# Design review: a nanobody against a PAAR domain-containing protein

The target was a PAAR domain-containing protein from Pseudomonadota.

Target sequence: MATRYYITLGASTTAGGTVTSASSLLALDGVKVALEGDQVSCPVCGTTGIIGLDGPRLPARHDGRQYALDGDLCLCRCDPPPRLVAVQHLCGQ

Starting nanobody, numbered sequentially: EVQLVESGGGLVQAGGSLRLSCAASGSTLENRLLRWYRQAPGKQRELVASIYRGDLTLYVDSVKGRFTISRDNAENTLYLQMNSLKPEDTAVYYCWDYGGYYSGETYWGQGTQVTVSS

Predicted complex (target, then binder):
């Protein structure tokens, strides 16, 4: 079973986008972990998307929102949505 | 196999309303990323509305306040309520389902025609 690593502020997407907000209280080396609904820029379609969840995860939540993991979605106008890419491989689920 | 079937299109006068339905089989629509697209004659297909999971919705500016996307999990059906219709809303409307984590595939319905007369 492969580990799904946490997505942190500044992580990229498969379309070259960037996670631009991170609303959790969890930090890894001083960089906050993002949640479902946090913002992601997308240079391909030119819109700001939000993080959508996709795939298996543990039920941990902050303010009712689950933690973003490697392979989750950038919900911008792209079809298909780009996937988030973790930039750290030490902590995950 | 995922199948999406749209219905509810038709001819309507400007200012009127229609509700489009997209019935799904082979896929459960609960907690999915779902969208409506439309394609007018001579134009490229464009996004109209998206719904994600806990009823997080996105609308393009031209339909905000007039269209409402929704999902009925018990009936496994996606809806688009279209109010205050204008002639520029005339198009074939398509539902779209994101295949998700394992497949990465997207699925399209065959479309339903909406025609708004002045």
């Amino acid at each position: 079973m492969a580990t799904r690593y946490y997505i942190t502020l500044g992580a990229s997407t498969t379309a070259g986008g960037t996670v631009t907000s991170a609303s959790s209280l969890l930090a890894l080396d001083g960089v906050k972990v993002a949640l479902e609904g946090d913002q992601v820029s997308c240079p391909v379609c030119g819109t700001t998307g939000i993080i959508g969840l996709d795939g298996p995860r543990l039920p941990a939540r902050h303010d009712g929102r689950q933690y973003a993991l490697d392979g989750d979605l950038c919900l911008c106008r792209c079809d298909p949505p780009p996937r988030l890419v973790a930039v750290q491989h030490l902590c995950g689920q | 196999e995922v199948q999406l079937v749209e219905s509810g299109g038709g001819l309507v006068q400007a200012g009127g309303s229609l509700r489009l339905s997209c019935a799904a089989s082979g896929s459960t629509l609960e907690n999915r990323l779902l969208r409506w697209y439309r394609q007018a004659p001579g134009k490229q297909r464009e996004l109209v509305a998206s719904i994600y999971r806990g009823d997080l919705t996105l609308y393009v500016d031209s339909v905000k306040g007039r269209f409402t996307i929704s999902r009925d999990n018990a009936e496994n059906t996606l809806y688009l309520q279209m109010n205050s219709l204008k002639p520029e809303d005339t198009a074939v409307y398509y539902c779209w389902d994101y295949g998700g984590y394992y497949s990465g595939e997207t699925y399209w319905g065959q479309g339903t025609q909406v025609t708004v007369s002045s």

All structures and binding effects here were computed, not measured.

## Candidate 1

The binder swaps were Arg53Val, Tyr98Asn, Gly100Lys and Tyr101Trp. Arg53 had rested on target Leu53, and Tyr98 had touched target Leu73 and hydrogen-bonded to Arg83. Gly100 had grazed target Asp54, while Tyr101 lay along target Arg4 and Asp54–Pro56.

According to the prediction, these swaps made the binder worse at holding the target. No reliable pose emerged, though shrinking residues 53 and 98 may have cost packing.

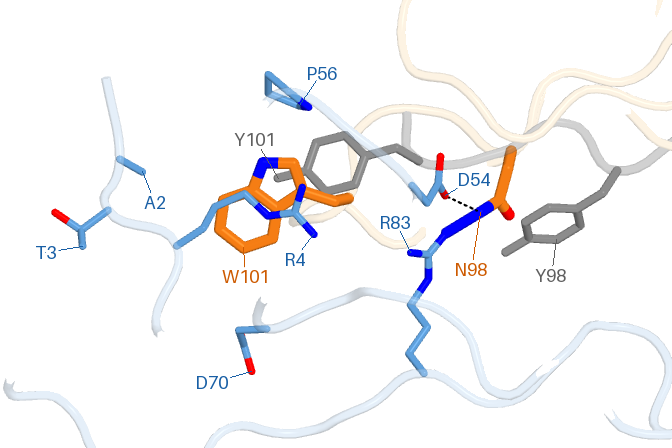
Tyr101Trp and Tyr98Asn (old side chains gray, new orange), with target Arg4, Asp54, Pro56 and Arg83 in blue. The close-ups each come from a single predicted structure, whose polar contacts are dashed; some don't hold up in repeat predictions, and the text doesn't count them.

## Candidate 2

Tyr101Phe, Tyr102Gln, Gly104Trp and Thr106Trp all fell in CDR3. Tyr101 had bonded through its backbone to target Asp54, Tyr102 had brushed target Pro56, and the others had no lasting contact.

This variant was a weaker predicted binder than its parent, the starting design. Its placement was uncertain; the added tryptophans may have crowded the loop.

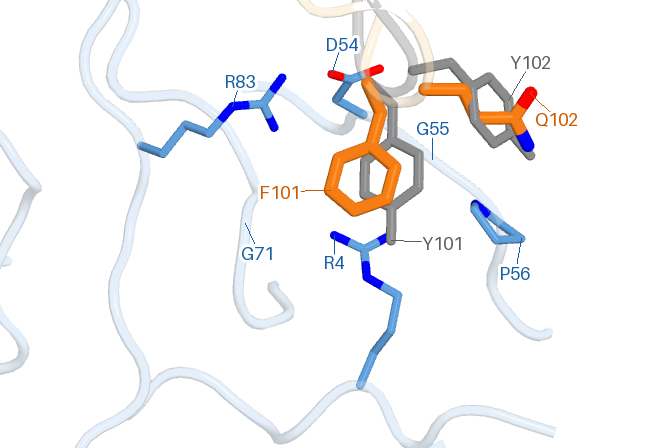
Tyr101Phe and Tyr102Gln with target Arg4, Asp54, Gly55 and Pro56.

## Candidate 3

Glu30Ser, Gly54Arg, Leu58Arg and Gly104Asp changed binder positions that had not consistently touched the target.

Set against the parent, the variant was predicted to bind more strongly, and it became the new parent. Arg58 in CDR2 hydrogen-bonded to the backbone of target Leu75, and Asp104 in CDR3 formed a salt bridge with target Arg83. Ser30 and Arg54 stayed clear, so the new polar contacts probably explained the gain.

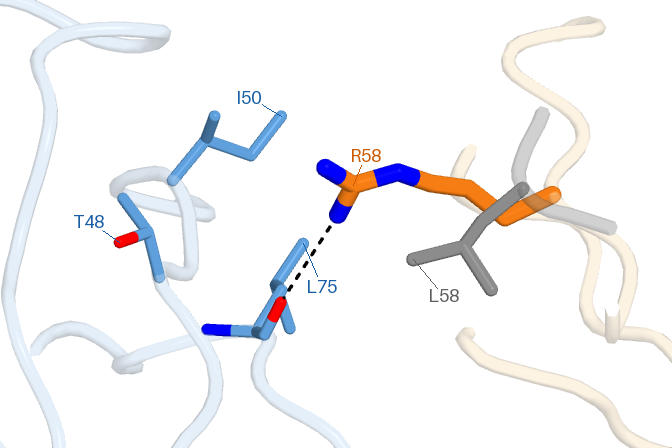
Leu58Arg with target Thr48, Ile50 and Leu75.

## Candidate 4

Arg58Ile and Asp104Gly replaced the binder's links to the target's Leu75 backbone and Arg83.

The variant showed reduced binding in the prediction. It had no dependable pose, but neither replacement has a side chain able to make those bonds, which supported the reading of candidate 3.

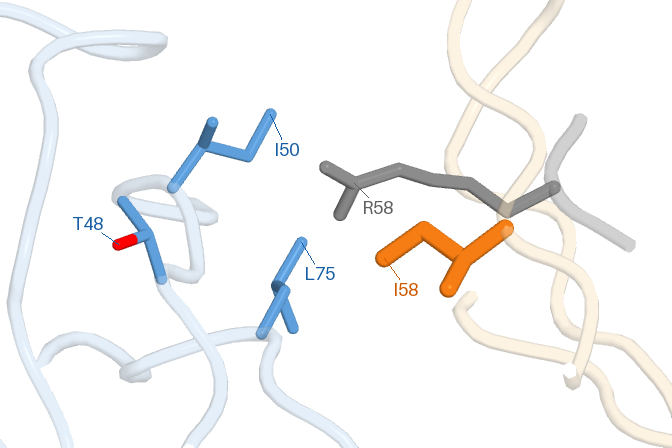
Arg58Ile with target Thr48, Ile50 and Leu75.

## Candidate 5

Arg35Ile was paired with Tyr52Ile. Arg35 had hydrogen-bonded to the target backbone at Cys76 and Cys78. Tyr52 had lain against target Gly52 and Leu75 and bonded to the Leu53 backbone.

The computed effect was to weaken binding greatly. The complex could not be placed with confidence. Isoleucine is short and nonpolar, so it probably forfeited the backbone bonds at both sites.

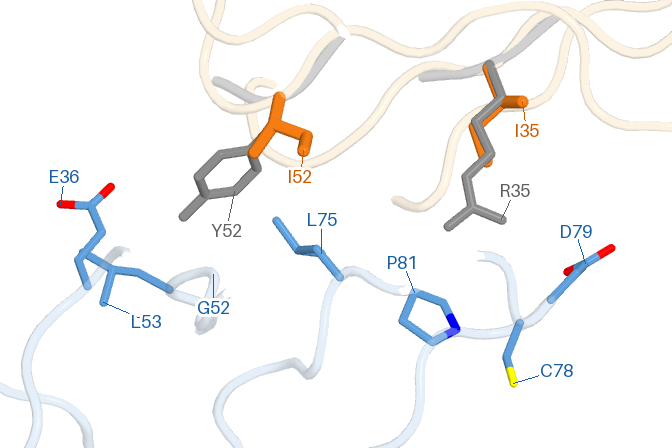
Tyr52Ile and Arg35Ile laid onto the parent's pose, with target Gly52, Leu53, Leu75 and Cys78.

## Candidate 6

This candidate combined Arg53Lys, Tyr98Trp, Gly100Glu and Tyr101Ile. Arg53 had formed a salt bridge with target Glu36, and Tyr98 had met target Leu73, Pro81 and Arg83. Gly100 had grazed target Asp54 and Arg83, and Tyr101 had covered target Asp54–Pro56.

The variant was expected to bind far more weakly than the parent. Without a trustworthy pose, the cause stayed open: altered aromatic packing and a glutamate near target Asp54 were both plausible.

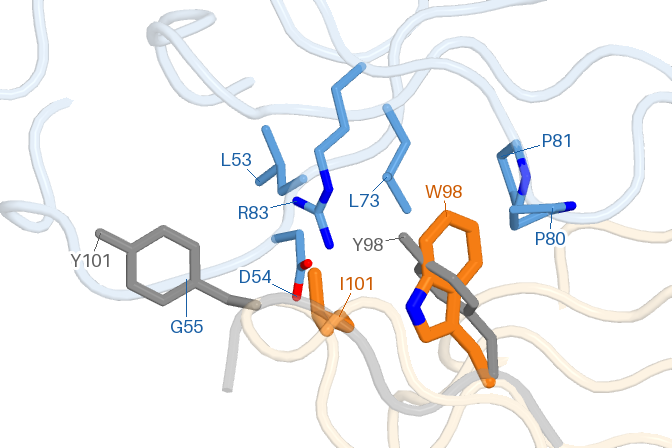
Tyr101Ile and Tyr98Trp laid onto the parent's pose, with target Asp54, Leu73, Pro81 and Arg83.

## Candidate 7

The swaps were Arg35Pro, Arg53Gly, Tyr98Phe and Asp104Arg. On the target, the old residues had respectively engaged the Cys76 and Cys78 backbone; Glu36 and Leu53; Leu73, Pro81 and Arg83; and Arg83.

According to the prediction, the binder became far worse at holding the target, and no clear pose emerged. Proline could not supply Arg35's bonds, and Arg104 probably repelled target Arg83. Either could have masked the other swaps' effects.

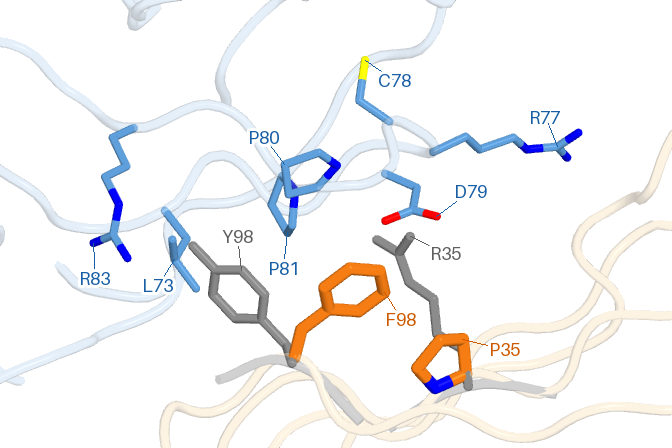
Tyr98Phe and Arg35Pro laid onto the parent's pose, with target Leu73, Cys78, Pro81 and Arg83.

## Candidate 8

Leu33Ser accompanied Arg53Glu. Leu33 had sat against target Leu75 and Pro81, while Arg53 paired with target Glu36.

This variant was a much weaker predicted binder than the parent. Its geometry was unresolved, but serine likely gave up hydrophobic contact, and glutamate may have repelled target Glu36.

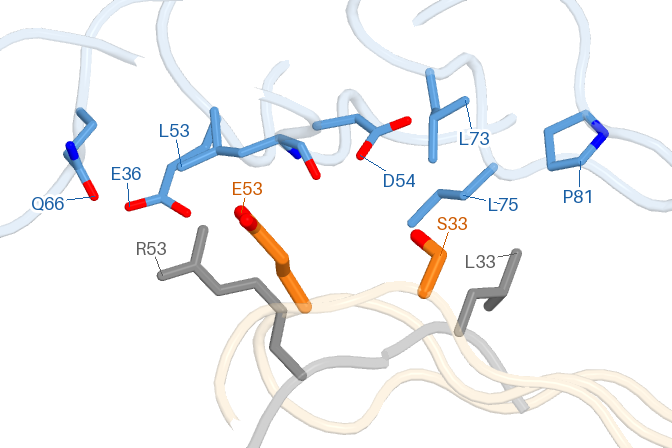
Arg53Glu and Leu33Ser with target Glu36, Leu53, Leu75 and Pro81.

## Candidate 9

Leu29Ile came with Tyr98Phe. Leu29 had no stable contact; Tyr98 had touched target Leu73 and Pro81 and hydrogen-bonded to Arg83.

Set against the parent, the variant was modelled as a far stronger binder, and both swaps were carried forward. Phe98 lost the hydrogen bond but added target Pro80 to its packing. Binder Tyr102 gained a backbone bond to target Asp54 and contact with Gly55, while binder Tyr101 stopped packing against that aspartate. The leucine and proline patch probably preferred a wholly nonpolar ring, although Ile29, still out of contact, could have helped indirectly.

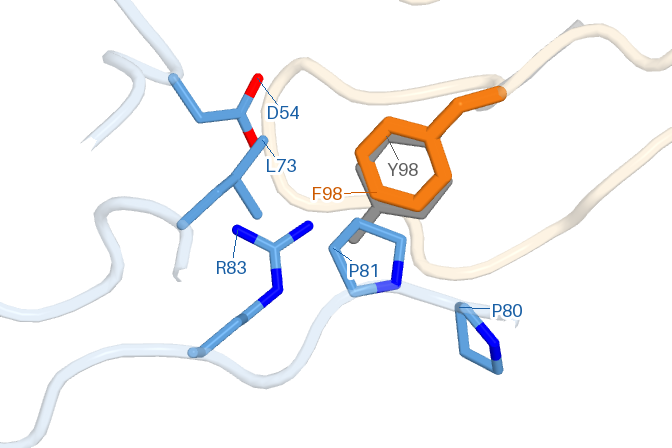
Tyr98Phe with target Leu73, Pro80, Pro81 and Arg83.

## Candidate 10

Leu33Trp, Leu56Ala, Arg58Gly and Tyr101Phe were made together. Leu33 had touched target Leu75 and Pro81, and Leu56 target Ile50. Arg58 had bonded to the target backbone at Thr48 and Leu75, and Tyr101 had followed target Asp54–Pro56.

The variant showed sharply reduced computed binding. Trp33 and Phe101 kept their predecessors' contacts, whereas Ala56 and Gly58 lost theirs, making the shortened CDR2 side chains the likeliest cause. Binder Arg54 also came near the like-charged target Arg61, and packing against target Pro80 and Pro81 thinned.

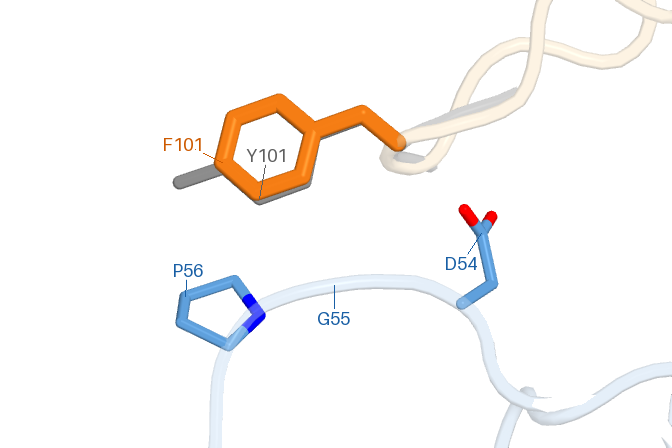
Tyr101Phe with target Asp54, Gly55 and Pro56.

## Candidate 11

Arg53His was combined with Phe98Pro. Arg53 had paired with target Glu36, and Phe98 had covered target Leu73, Pro80 and Pro81.

The predicted effect was to weaken binding severely, with no settled pose. Proline removed the aromatic ring and may have distorted CDR3, though the histidine's share was unknown.

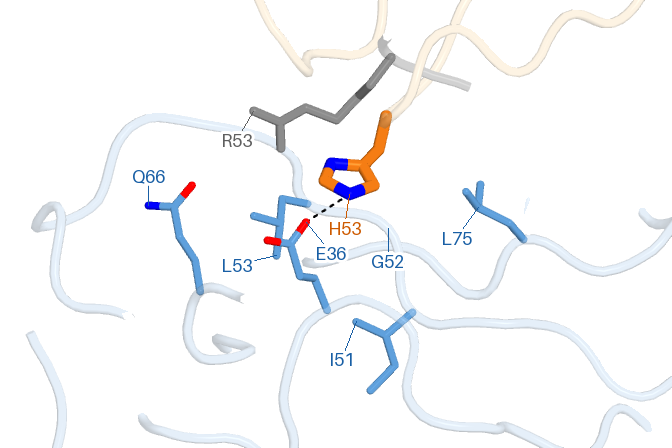
Arg53His with target Glu36, Leu53 and Gln66.

## Candidate 12

The swaps were Thr28Asp, Asn31Gly, Arg53Gly and Glu105Lys. Of the old residues, only Arg53 had a steady contact, its salt bridge to target Glu36.

The variant was expected to bind more strongly than the parent, and replaced it. None of the new residues held a lasting contact, so the contacts did not explain the gain. The salt bridge appeared dispensable in this setting.

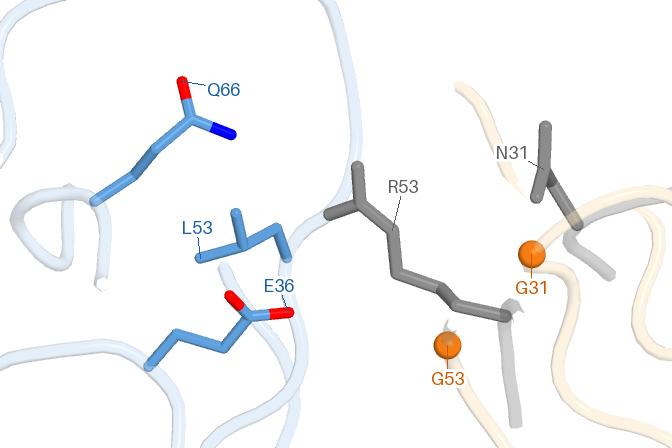
Arg53Gly and Asn31Gly with target Glu36, Leu53 and Gln66.

## Candidate 13

Arg58Glu was paired with Asp104Gly. Arg58 had bonded to the target's Thr48 and Leu75 backbone; Asp104 had touched target Pro80 and paired with Arg83.

According to the prediction, these swaps left the binder far worse at holding the target. Both positions lost contact, and binder Tyr102 lost its bond to target Asp54. Glutamate cannot donate hydrogen bonds to backbone carbonyls, which probably compounded the loss of the salt bridge.

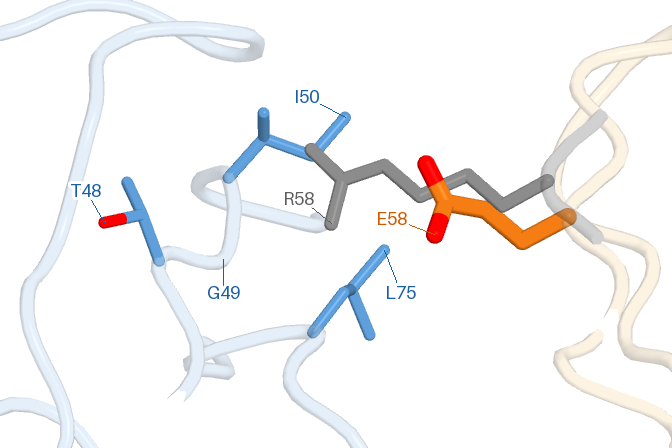
Arg58Glu with target Thr48, Ile50 and Leu75.

## Candidate 14

Tyr52Arg accompanied Asp104Asn. Tyr52 had nestled against target Glu36, Gly52 and Leu75, hydrogen-bonding to Glu36 and the Leu53 backbone. Asp104 had paired with target Arg83.

This variant was a far weaker modelled binder than the parent, with no reliable placement. Arginine probably could not reproduce the ring's fit, and neutral asparagine could not form a salt bridge.

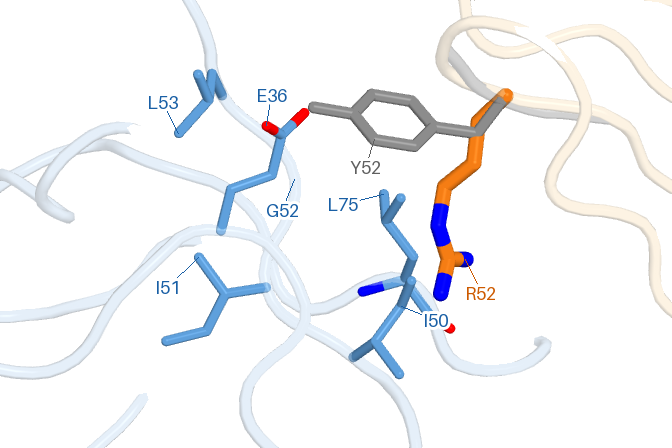
Tyr52Arg laid onto the parent's pose, with target Glu36, Gly52, Leu53 and Leu75.

## Candidate 15

This candidate carried Arg58Glu, Phe98Tyr, Asp104Gly and Thr106Ser. Arg58 had held the target's Thr48 and Leu75 backbone. The other three had all touched target Pro80, with Asp104 also bridging to target Arg83.

Set against the parent, it was predicted to bind far more weakly. Glu58 found a salt bridge with target Arg77, and Tyr98 regained its bond to target Arg83. These apparently could not offset losing the backbone bonds, the Asp104 bridge and the packing around target Pro80.

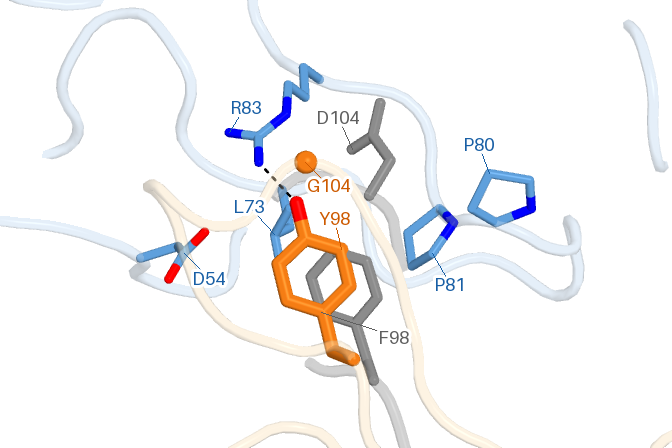
Phe98Tyr and Asp104Gly with target Leu73, Pro80, Pro81 and Arg83.

## Candidate 16

Phe98Leu and Tyr101Arg replaced CDR3 rings. The first had covered target Leu73, Pro80 and Pro81, the second target Gly55 and Pro56.

The variant showed greatly reduced predicted binding and no convincing pose. Flat rings probably suited these surfaces better, and Arg101 may have been repelled by target Arg4.

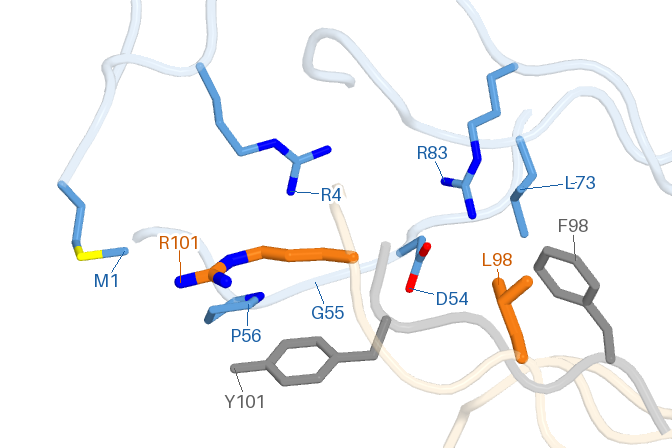
Tyr101Arg and Phe98Leu with target Arg4, Gly55, Pro56 and Leu73.

## Candidate 17

Leu34Met came with Arg58Ile. Leu34 had made no steady contact, while Arg58 had bonded to the target's Thr48 and Leu75 backbone.

The computed effect was to weaken binding greatly. Ile58 only skimmed target Leu75 and Arg77, and binder Tyr102 lost its hold on target Asp54 and Gly55. The missing arginine was the likelier cause, though Met34, also out of contact, might have disturbed the fold.

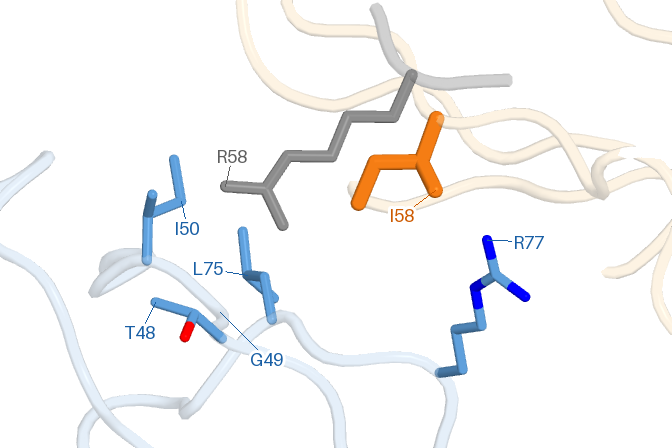
Arg58Ile with target Thr48, Leu75 and Arg77.

## The best design and what the target wants

Candidate 12 was the best design, predicted to bind far better than the start. It accumulated Glu30Ser, Gly54Arg, Leu58Arg and Gly104Asp; then Leu29Ile and Tyr98Phe; then Thr28Asp, Asn31Gly, Arg53Gly and Glu105Lys.

Final sequence: EVQLVESGGGLVQAGGSLRLSCAASGSDISGRLLRWYRQAPGKQRELVASIYGRDLTRYVDSVKGRFTISRDNAENTLYLQMNSLKPEDTAVYYCWDFGGYYSDKTYWGQGTQVTVSS

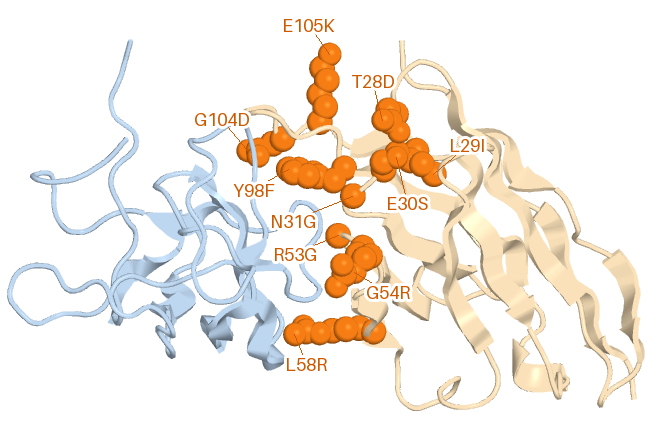
The final complex, with the target pale blue, the binder pale orange and side chains that differ from the start as orange spheres.

Because swaps always came in groups, preferences at single positions remained inferences. The predictions favored nonpolar cover for target Leu73, Leu75, Pro80 and Pro81, supplied by binder Leu33, Trp96 and Phe98, with phenylalanine preferred over tyrosine at 98. Binder Leu56 covered target Ile50, and the aromatic Tyr101 and Tyr102 lined the target's Asp54–Pro56 loop.

Around that packing, they favored side chains that donate hydrogen bonds to the target backbone, namely binder Arg35, Tyr52 and Arg58, and an aspartate at binder 104 facing target Arg83. Binder position 53 did not need its salt bridge. They disfavored designs that replaced those donors, removed or reversed the charge at 104, shrank Leu33 or Leu56, gave up the rings at 98 or 101, or put proline at 35 or 98.